Student: An arginine lies among the aromatic side chains of a sheet on our target, a MORN repeat variant from Streptomycetaceae. How does a nanobody fit such a surface?

The target sequence is MQRINFDDPDVGKDEDLRVVYRDELFTGEVEEFAGDARVALSTYRDGVPDGPTIEWYPDGTLRSKGSLRMGQVVGEFKDWHPNGVLAVSRIFDERTTLVEHYEWDRNGLPTLTWRFADEEAAHSAW

The starting nanobody is QVQLVESGGGLVQAGGSLRLSCAASGSISRFFQMGWYRQAPGKQRELVAAISNGGDITYADSVKGRFTLSRDNAKNTVYLQMNSLKPEDTAVYYCNVFSTRNYWGQGTQVTVSS

Predicted structure:
């Protein structure tokens, strides 16, 4: 699998915002740096986000992690606060529909809790 | 940096309508989901409606048939048409944009008087 740098002068985007490398739609990994620190690693197929995606804070602490299929999030997508506490979790089903969404503050206290199943259960009790 | 511009909130009588707008501007090249959440006093923030980049829309059961989410694909903008408003819809409505980061708007108040 080819890995290229976001800042490579041969990297561009076409009219549909697909990643192009040396005039071809790119398949592989694209990494991005802030100074010497890698801050992003993303996976593409035919110029479209497809596969793992990871971001870090500049100090190397994990910032976000998830997977895409044809430009859409599948499964669980997570974000963390800079202190390493889980901040956001979104869960998508296989049709890329959001089915769960959670958020926590920097101390881990829940600030958003939503599940499609809880809405269905409450509605169906009627 | 991403900026969210919310508009359209206000005070309305029960049975009335409002249209909310949220435009994402700045350095956003791709989003995975955009939508609206709301928070009533003393309650946690809850989903109202969200649309994926592929066009799939999720509605909260409490708003189905009354609220319609739509998107202008070229402008990174979502609209929430709110019809048949009830006092229970009173809340601060927040735009949410998910790209690889999670962005929240500052919120717009919707008040439905009986």
């Amino acid at each position: 699998m080819q890995r290229i740098n976001f800042d490579d002068p041969d990297v561009g985007k076409d009219e549909d915002l697909r990643v192009v490398y040396r005039d071809e739609l790119f398949t592989g990994e694209v990494e991005e740096f802030a100074g010497d620190a890698r801050v992003a690693l993303s996976t593409y197929r035919d110029g479209v986000p497809d596969g793992p995606t990871i971001e870090w804070y500049p100090d190397g602490t994990l910032r976000s992690k998830g997977s895409l299929r044809m430009g859409q999030v599948v499964g669980e997508f997570k974000d963390w606060h800079p202190n390493g506490v889980l901040a956001v979790s979104r869960i998508f089903d296989e049709r890329t529909t959001l089915v769960e969404h959670y958020e926590w503050d920097r101390n881990g206290l829940p600030t958003l809790t939503w599940r499609f199943a809880d809405e269905e259960a409450a509605h169906s009790a009627w | 940096q991403v900026q969210l511009v919310e508009s359209g909130g206000g005070l309305v009588q029960a049975g009335g309508s409002l249209r909310l707008s949220c435009a994402a501007s700045g350095s956003i090249s791709r989003f995975f989901q955009m939508g609206w959440y709301r928070q009533a006093p003393g309650k946690q923030r809850e989903l109202v409606a969200a649309i994926s980049n592929g066009g799939d829309i999720t509605y909260a059961d409490s708003v189905k048939g009354r609220f319609t989410l739509s998107r202008d694909n070229a402008k990174n903008t979502v609209y929430l048409q709110m019809n048949s408003l009830k006092p229970e819809d009173t809340a601060v409505y927040y735009c949410n944009v998910f790209s690889t980061r999670n962005y929240w708007g500052q919120g717009t108040q919707v008040t439905v008087s009986s």

Tutor: The structures and changes in binding discussed here all come from calculation, not experiment. That arginine is target R90, flanked by F77 and F92. Numbering runs sequentially along each chain, without an antibody scheme. Each step modifies the baseline, the best design so far.

Student: Take R101S. In CDR3, binder R101 forms a salt bridge with target E55 and rests against R63.

Tutor: It underperforms in silico. No reliable pose emerges, so losing the salt bridge is only a plausible cause.

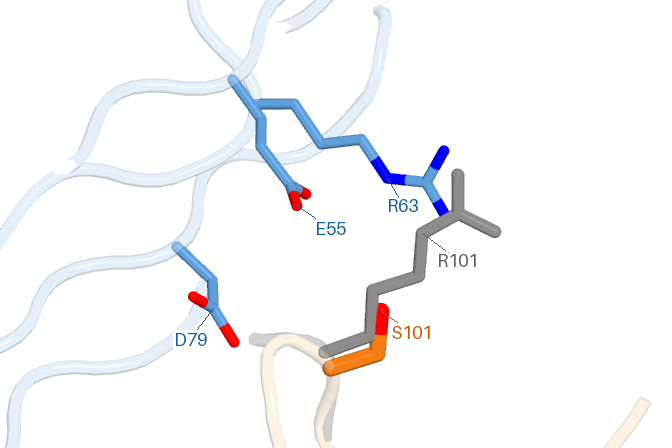
R101S beside target E55, R63 and D79, with the old side chain gray, the new one orange and target residues blue. These views use one predicted model apiece and draw its polar contacts as dashes; the text follows the consensus of the predictions, so the two can differ.

Student: What about F98L? This CDR3 phenylalanine nestles against target F77, R90 and F92.

Tutor: Predicted affinity is much lower, and the pose is uncertain. Leucine probably cannot replace a flat ring between aromatics and an arginine.

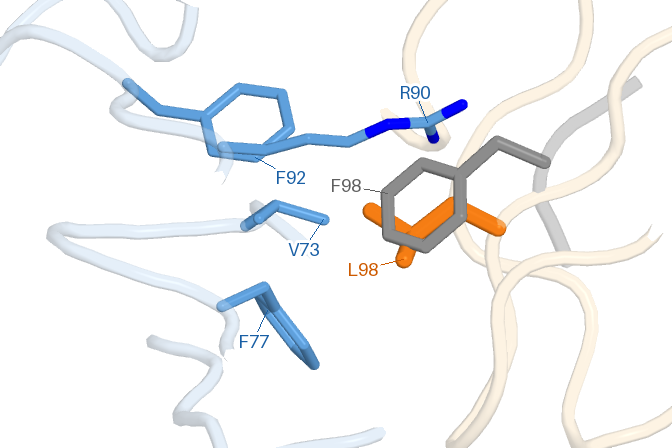
F98L with target V73, F77, R90 and F92.

Student: And F32W with Q33V in CDR1? Binder F32 touches target L68 and V73, while Q33 touches target L98.

Tutor: The calculation disfavors the pair. Without a trustworthy pose, neither substitution can be singled out.

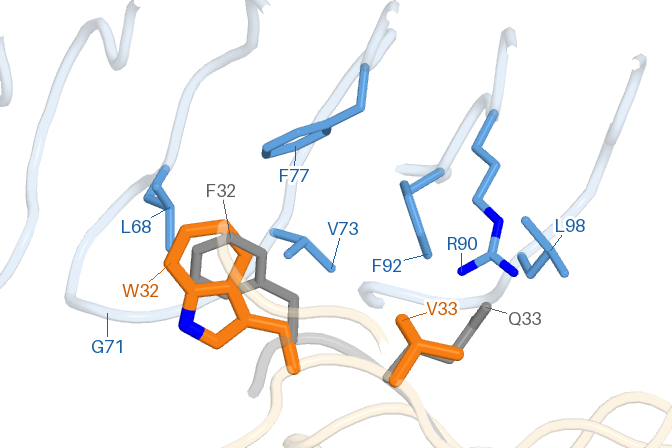
F32W and Q33V near target L68, V73, F77 and L98.

Student: Y59F changes a CDR2 residue with no lasting target contact.

Tutor: Predicted affinity is about the same. Phenylalanine makes no lasting contact either, so the hydroxyl seems dispensable. The baseline stays.

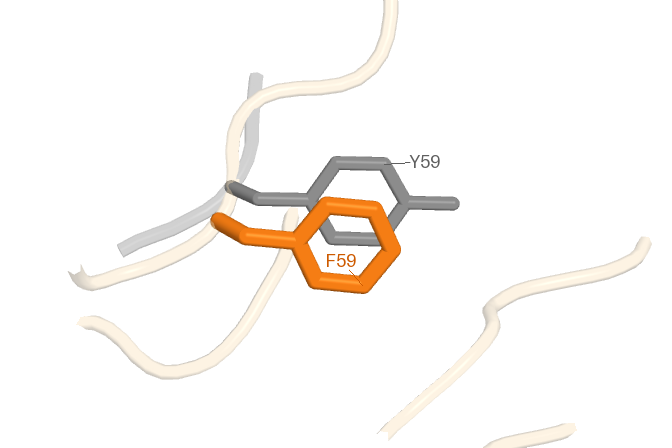
Y59F, with no target residue near enough to draw.

Student: How about N102S? In CDR3, N102 touches target V88 and hydrogen-bonds to R90 and E103.

Tutor: It is expected to reduce affinity sharply. The pose is unresolved, but serine may be too short to reach those partners.

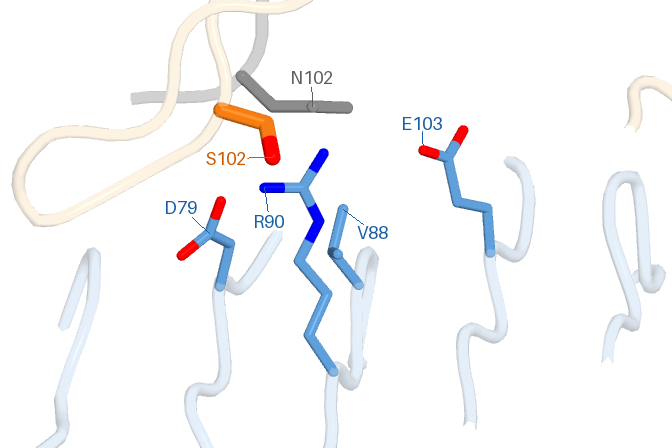
N102S with target D79, V88, R90 and E103.

Student: Now R30H with S52P. Binder R30 grazes target D16 and P49, and S52 grazes Q72 and T96.

Tutor: The calculation is essentially indifferent, so neither is kept. Histidine settles against target P49, and proline only brushes F92, T96 and T97. Binder G55 and D56 gain backbone hydrogen bonds, without evident benefit.

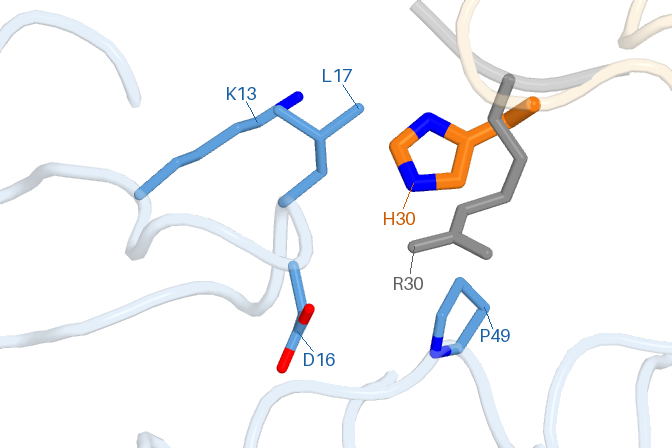
R30H near target K13, D16, L17 and P49.

Student: N102D alters the asparagine that bonds to target R90 and E103.

Tutor: This is favored by the calculation and becomes the baseline. Aspartate forms a salt bridge with R90, which likely outweighs repulsion from target D79 and E103. Binder R45 also gains a salt bridge with E103.

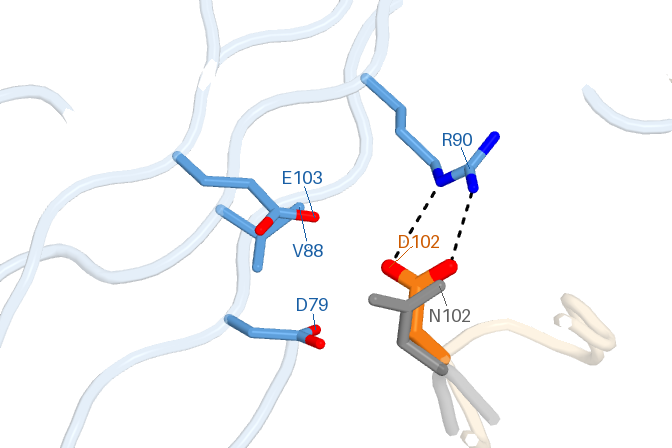
N102D among target D79, V88, R90 and E103.

Student: What of F98D with T100I? Binder F98 sits against target F77, R90 and F92, and T100 now meets T53, L68 and F77.

Tutor: Together they are predicted to diminish binding. The nanobody docks differently, with aspartate pairing with target K13 and isoleucine against F6, V11 and G12. Losing the ring may contribute, but the effects cannot be separated.

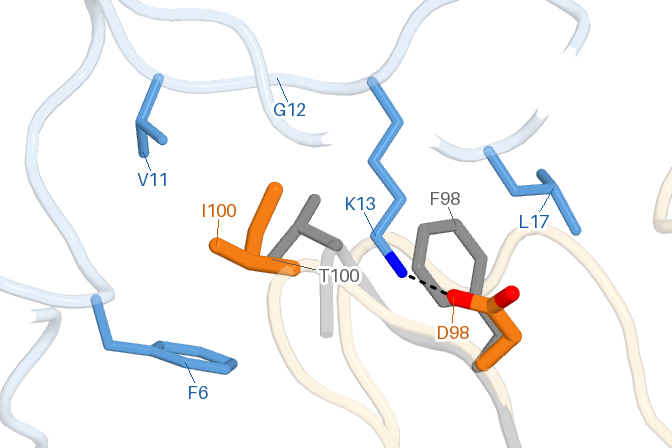
F98D and T100I near target F6, V11, G12, K13 and L17, with the old binder laid onto the new pose.

Student: Then R30F with F98Y? Binder R30 skims target L17 and P49, and F98 has its usual three partners.

Tutor: The pair underperforms badly in silico. The pose shifts, and the new phenylalanine reaches target P49, L68 and G71. Tyrosine keeps F77 and R90 but loses F92. Its hydroxyl may fit poorly, though R30F could also be responsible.

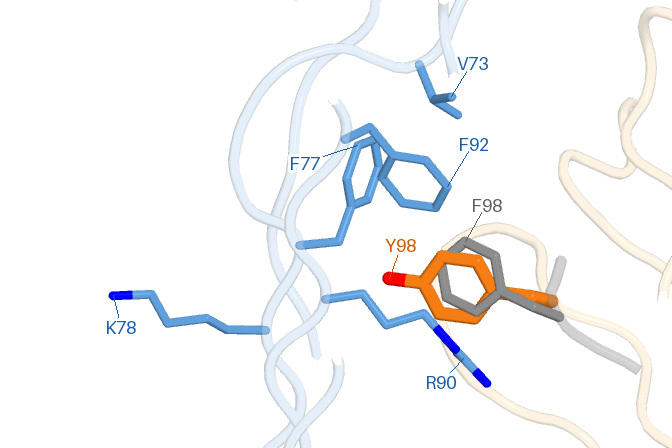
F98Y with target V73, F77, R90 and F92.

Student: Suppose F98L is made on this baseline, replacing the ring against target F77, R90 and F92.

Tutor: Again, predicted affinity is far lower. In a different pose, leucine contacts only target V73, which suggests the ring helps anchor the nanobody.

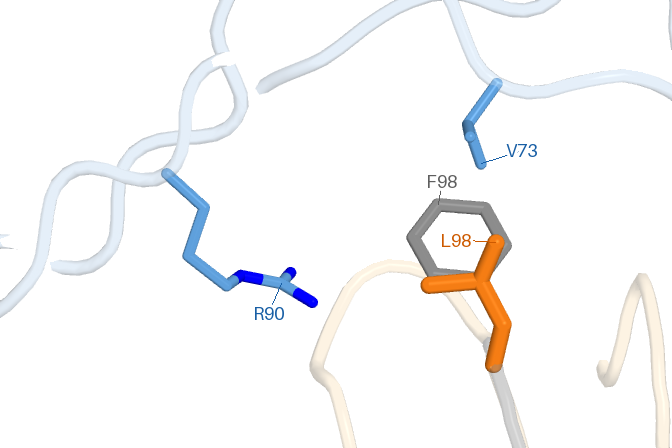
F98L near target V73 and R90, with the old binder laid onto the new pose.

Student: T58V is in CDR2, where the threonine just brushes target W114.

Tutor: The calculation disfavors it. Valine lies against target W114 and F116, apparently suitable company, so the contacts don't explain the result.

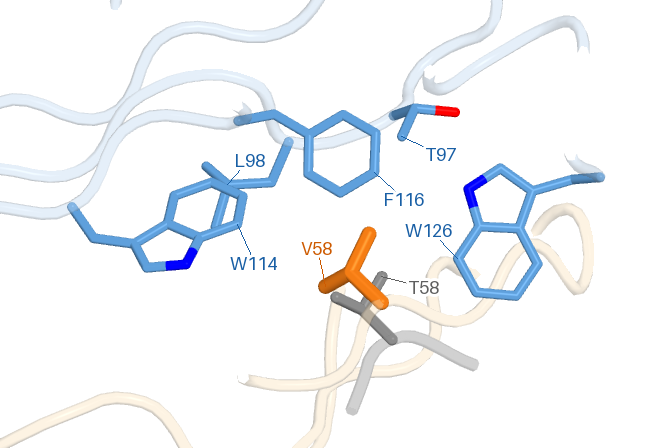
T58V near target L98, W114 and F116.

Student: Consider N53Q with R101Q. Binder N53 lightly touches target Q72, while R101 pairs with E55 and contacts S64.

Tutor: They are expected to reduce affinity. The pose changes, with binder Q53 hydrogen-bonding to the backbone of target L17, and Q101 to R63. As with R101S, the missing positive charge may matter, though it is not isolated here.

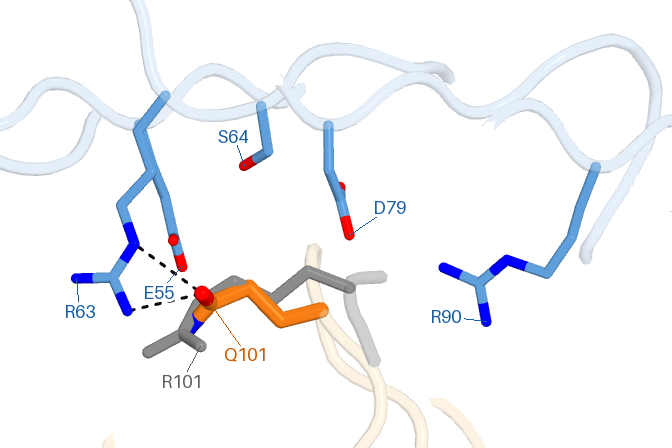
R101Q with target E55, R63 and S64.

Student: D102W replaces the aspartate paired with target R90.

Tutor: Predicted binding hardly changes, and aspartate stays. Tryptophan covers target V73, F77, R90 and F92 in another pose, perhaps trading the salt bridge for buried surface.

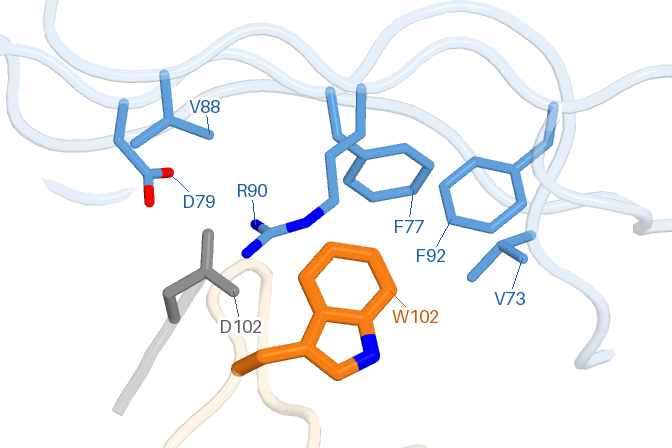
D102W with target V73, F77, R90 and F92.

Student: What about D56R with T58V? These CDR2 residues only graze target T97 and W114, respectively.

Tutor: The pair outperforms the baseline in silico, and both carry forward. Arginine lies along target R95, T96 and T97, despite R95's like charge. Valine meets target L98, W114 and F116, and binder S52 gains hydrogen bonds to T96. Since T58V alone was disfavored, D56R appears to matter, either itself or by helping valine settle.

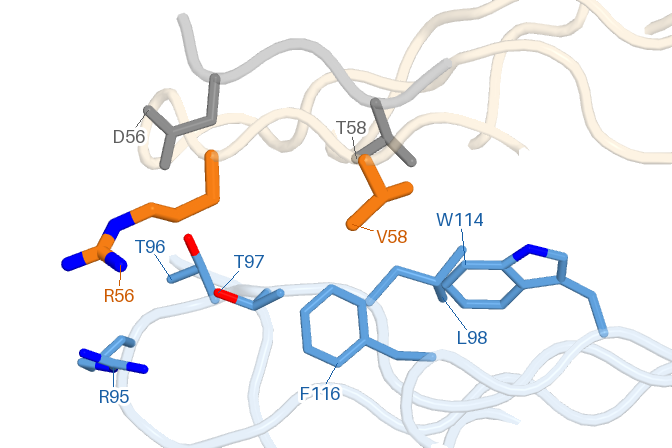
D56R and T58V along target R95, T96, T97, L98, W114 and F116.

Student: V58M changes that valine, seated against target L98, W114 and F116.

Tutor: It is predicted to diminish binding greatly. The pose shifts, methionine scarcely reaches target L98, and binder S52 loses its bonds to T96. The longer side chain probably doesn't fit.

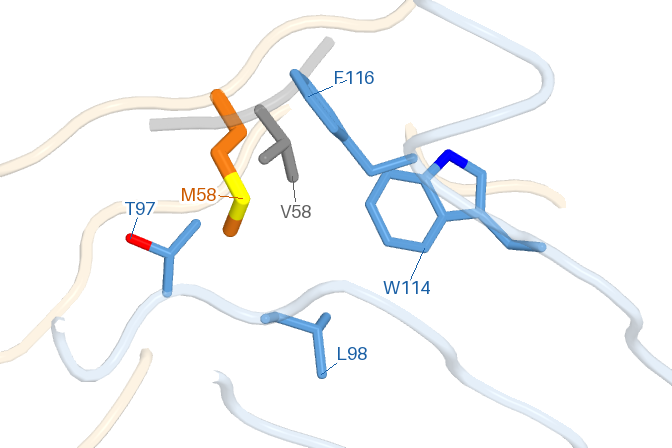
V58M near target L98, W114 and F116.

Student: And N53L with N96Q? Binder N53 hydrogen-bonds to the backbone of target G71, and binder N96 to target R90.

Tutor: The calculation strongly disfavors them. Leucine makes no sustained contact, glutamine only grazes R90, and the bonds from binder S52 vanish. Either asparagine may be needed for its polarity and reach.

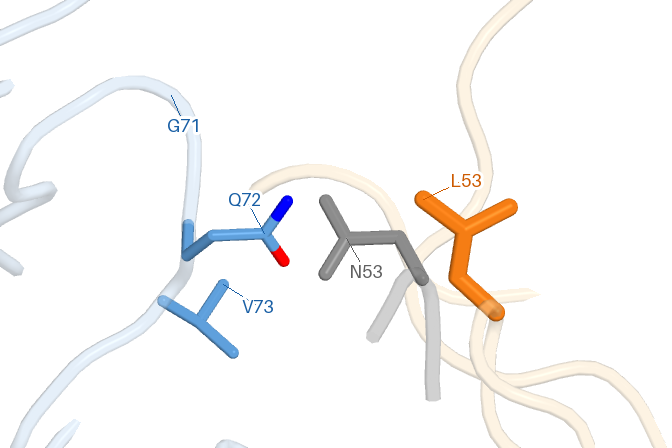
N53L near target G71, Q72 and V73.

Student: F32L replaces the CDR1 ring now touching target L68, V73 and F77.

Tutor: It is expected to enhance affinity and joins the baseline. Leucine keeps all those partners, and binder R56 gains a hydrogen bond to the backbone of target R95. A smaller hydrophobic group may sit more comfortably here.

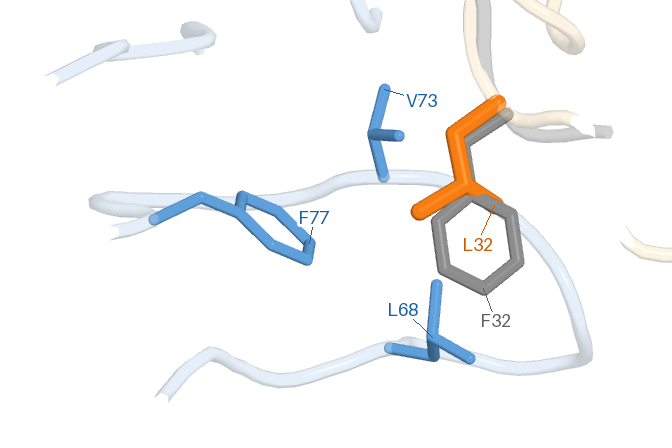
F32L against target L68, V73 and F77.

Student: What does G54R do? This CDR2 glycine barely meets target Q72 and T96.

Tutor: Predicted affinity is lower. Arginine leans on both, but binder N53 and R56 lose hydrogen bonds to the backbone of target V73 and R95, respectively. The added bulk may disturb the loop.

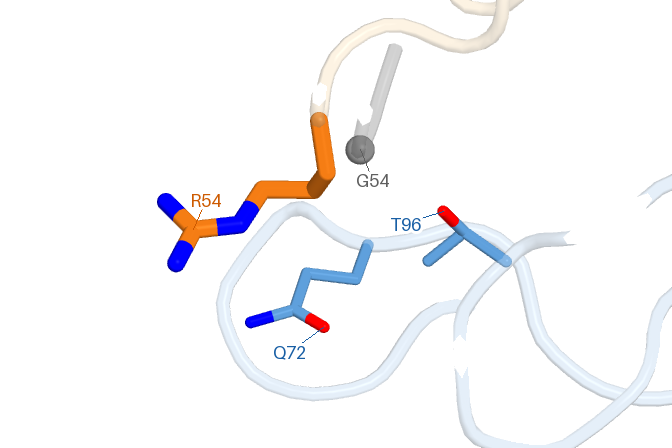
G54R beside target Q72 and T96.

Student: Which design is best overall?

Tutor: The one carrying F32L, D56R, T58V and N102D. Its predicted affinity is far higher than the starting nanobody's, and its interface is modelled with confidence.

Its sequence is QVQLVESGGGLVQAGGSLRLSCAASGSISRFLQMGWYRQAPGKQRELVAAISNGGRIVYADSVKGRFTLSRDNAKNTVYLQMNSLKPEDTAVYYCNVFSTRDYWGQGTQVTVSS

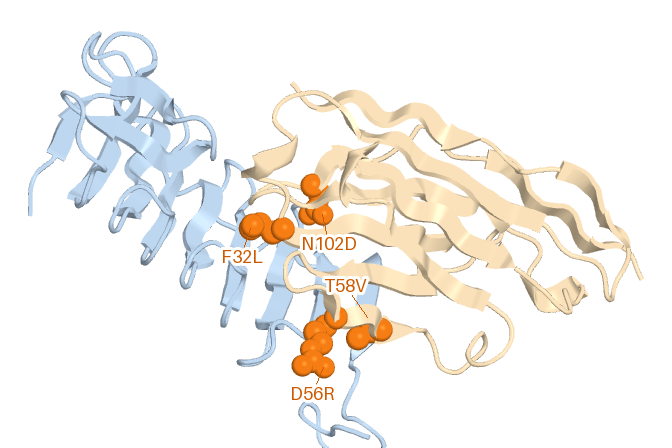
The final complex, with the target pale blue, the binder pale orange and side chains that differ from the start as orange spheres.

Student: So what does this target want from a binder?

Tutor: The predictions favor surrounding target R90 with binder F98, which also meets F77 and F92, a salt bridge from D102, and hydrogen bonds from Q33 and N96. Nearby, they favor a positive charge at binder 101 for target E55, and leucine at binder 32 for L68, V73 and F77.

In CDR2, they favor R56 together with the compact V58, spanning target R95 to L98, W114 and F116. Binder S52 and N53 bond to the target's loop backbones, while framework Y37, R45 and L47 cover target H101, L112 and W114.

The calculations argue against giving up binder F98, putting serine at 101 or 102, or placing long side chains at 54 or 58. They also caution that a new contact can come with lower predicted affinity, so check what its neighbours lose.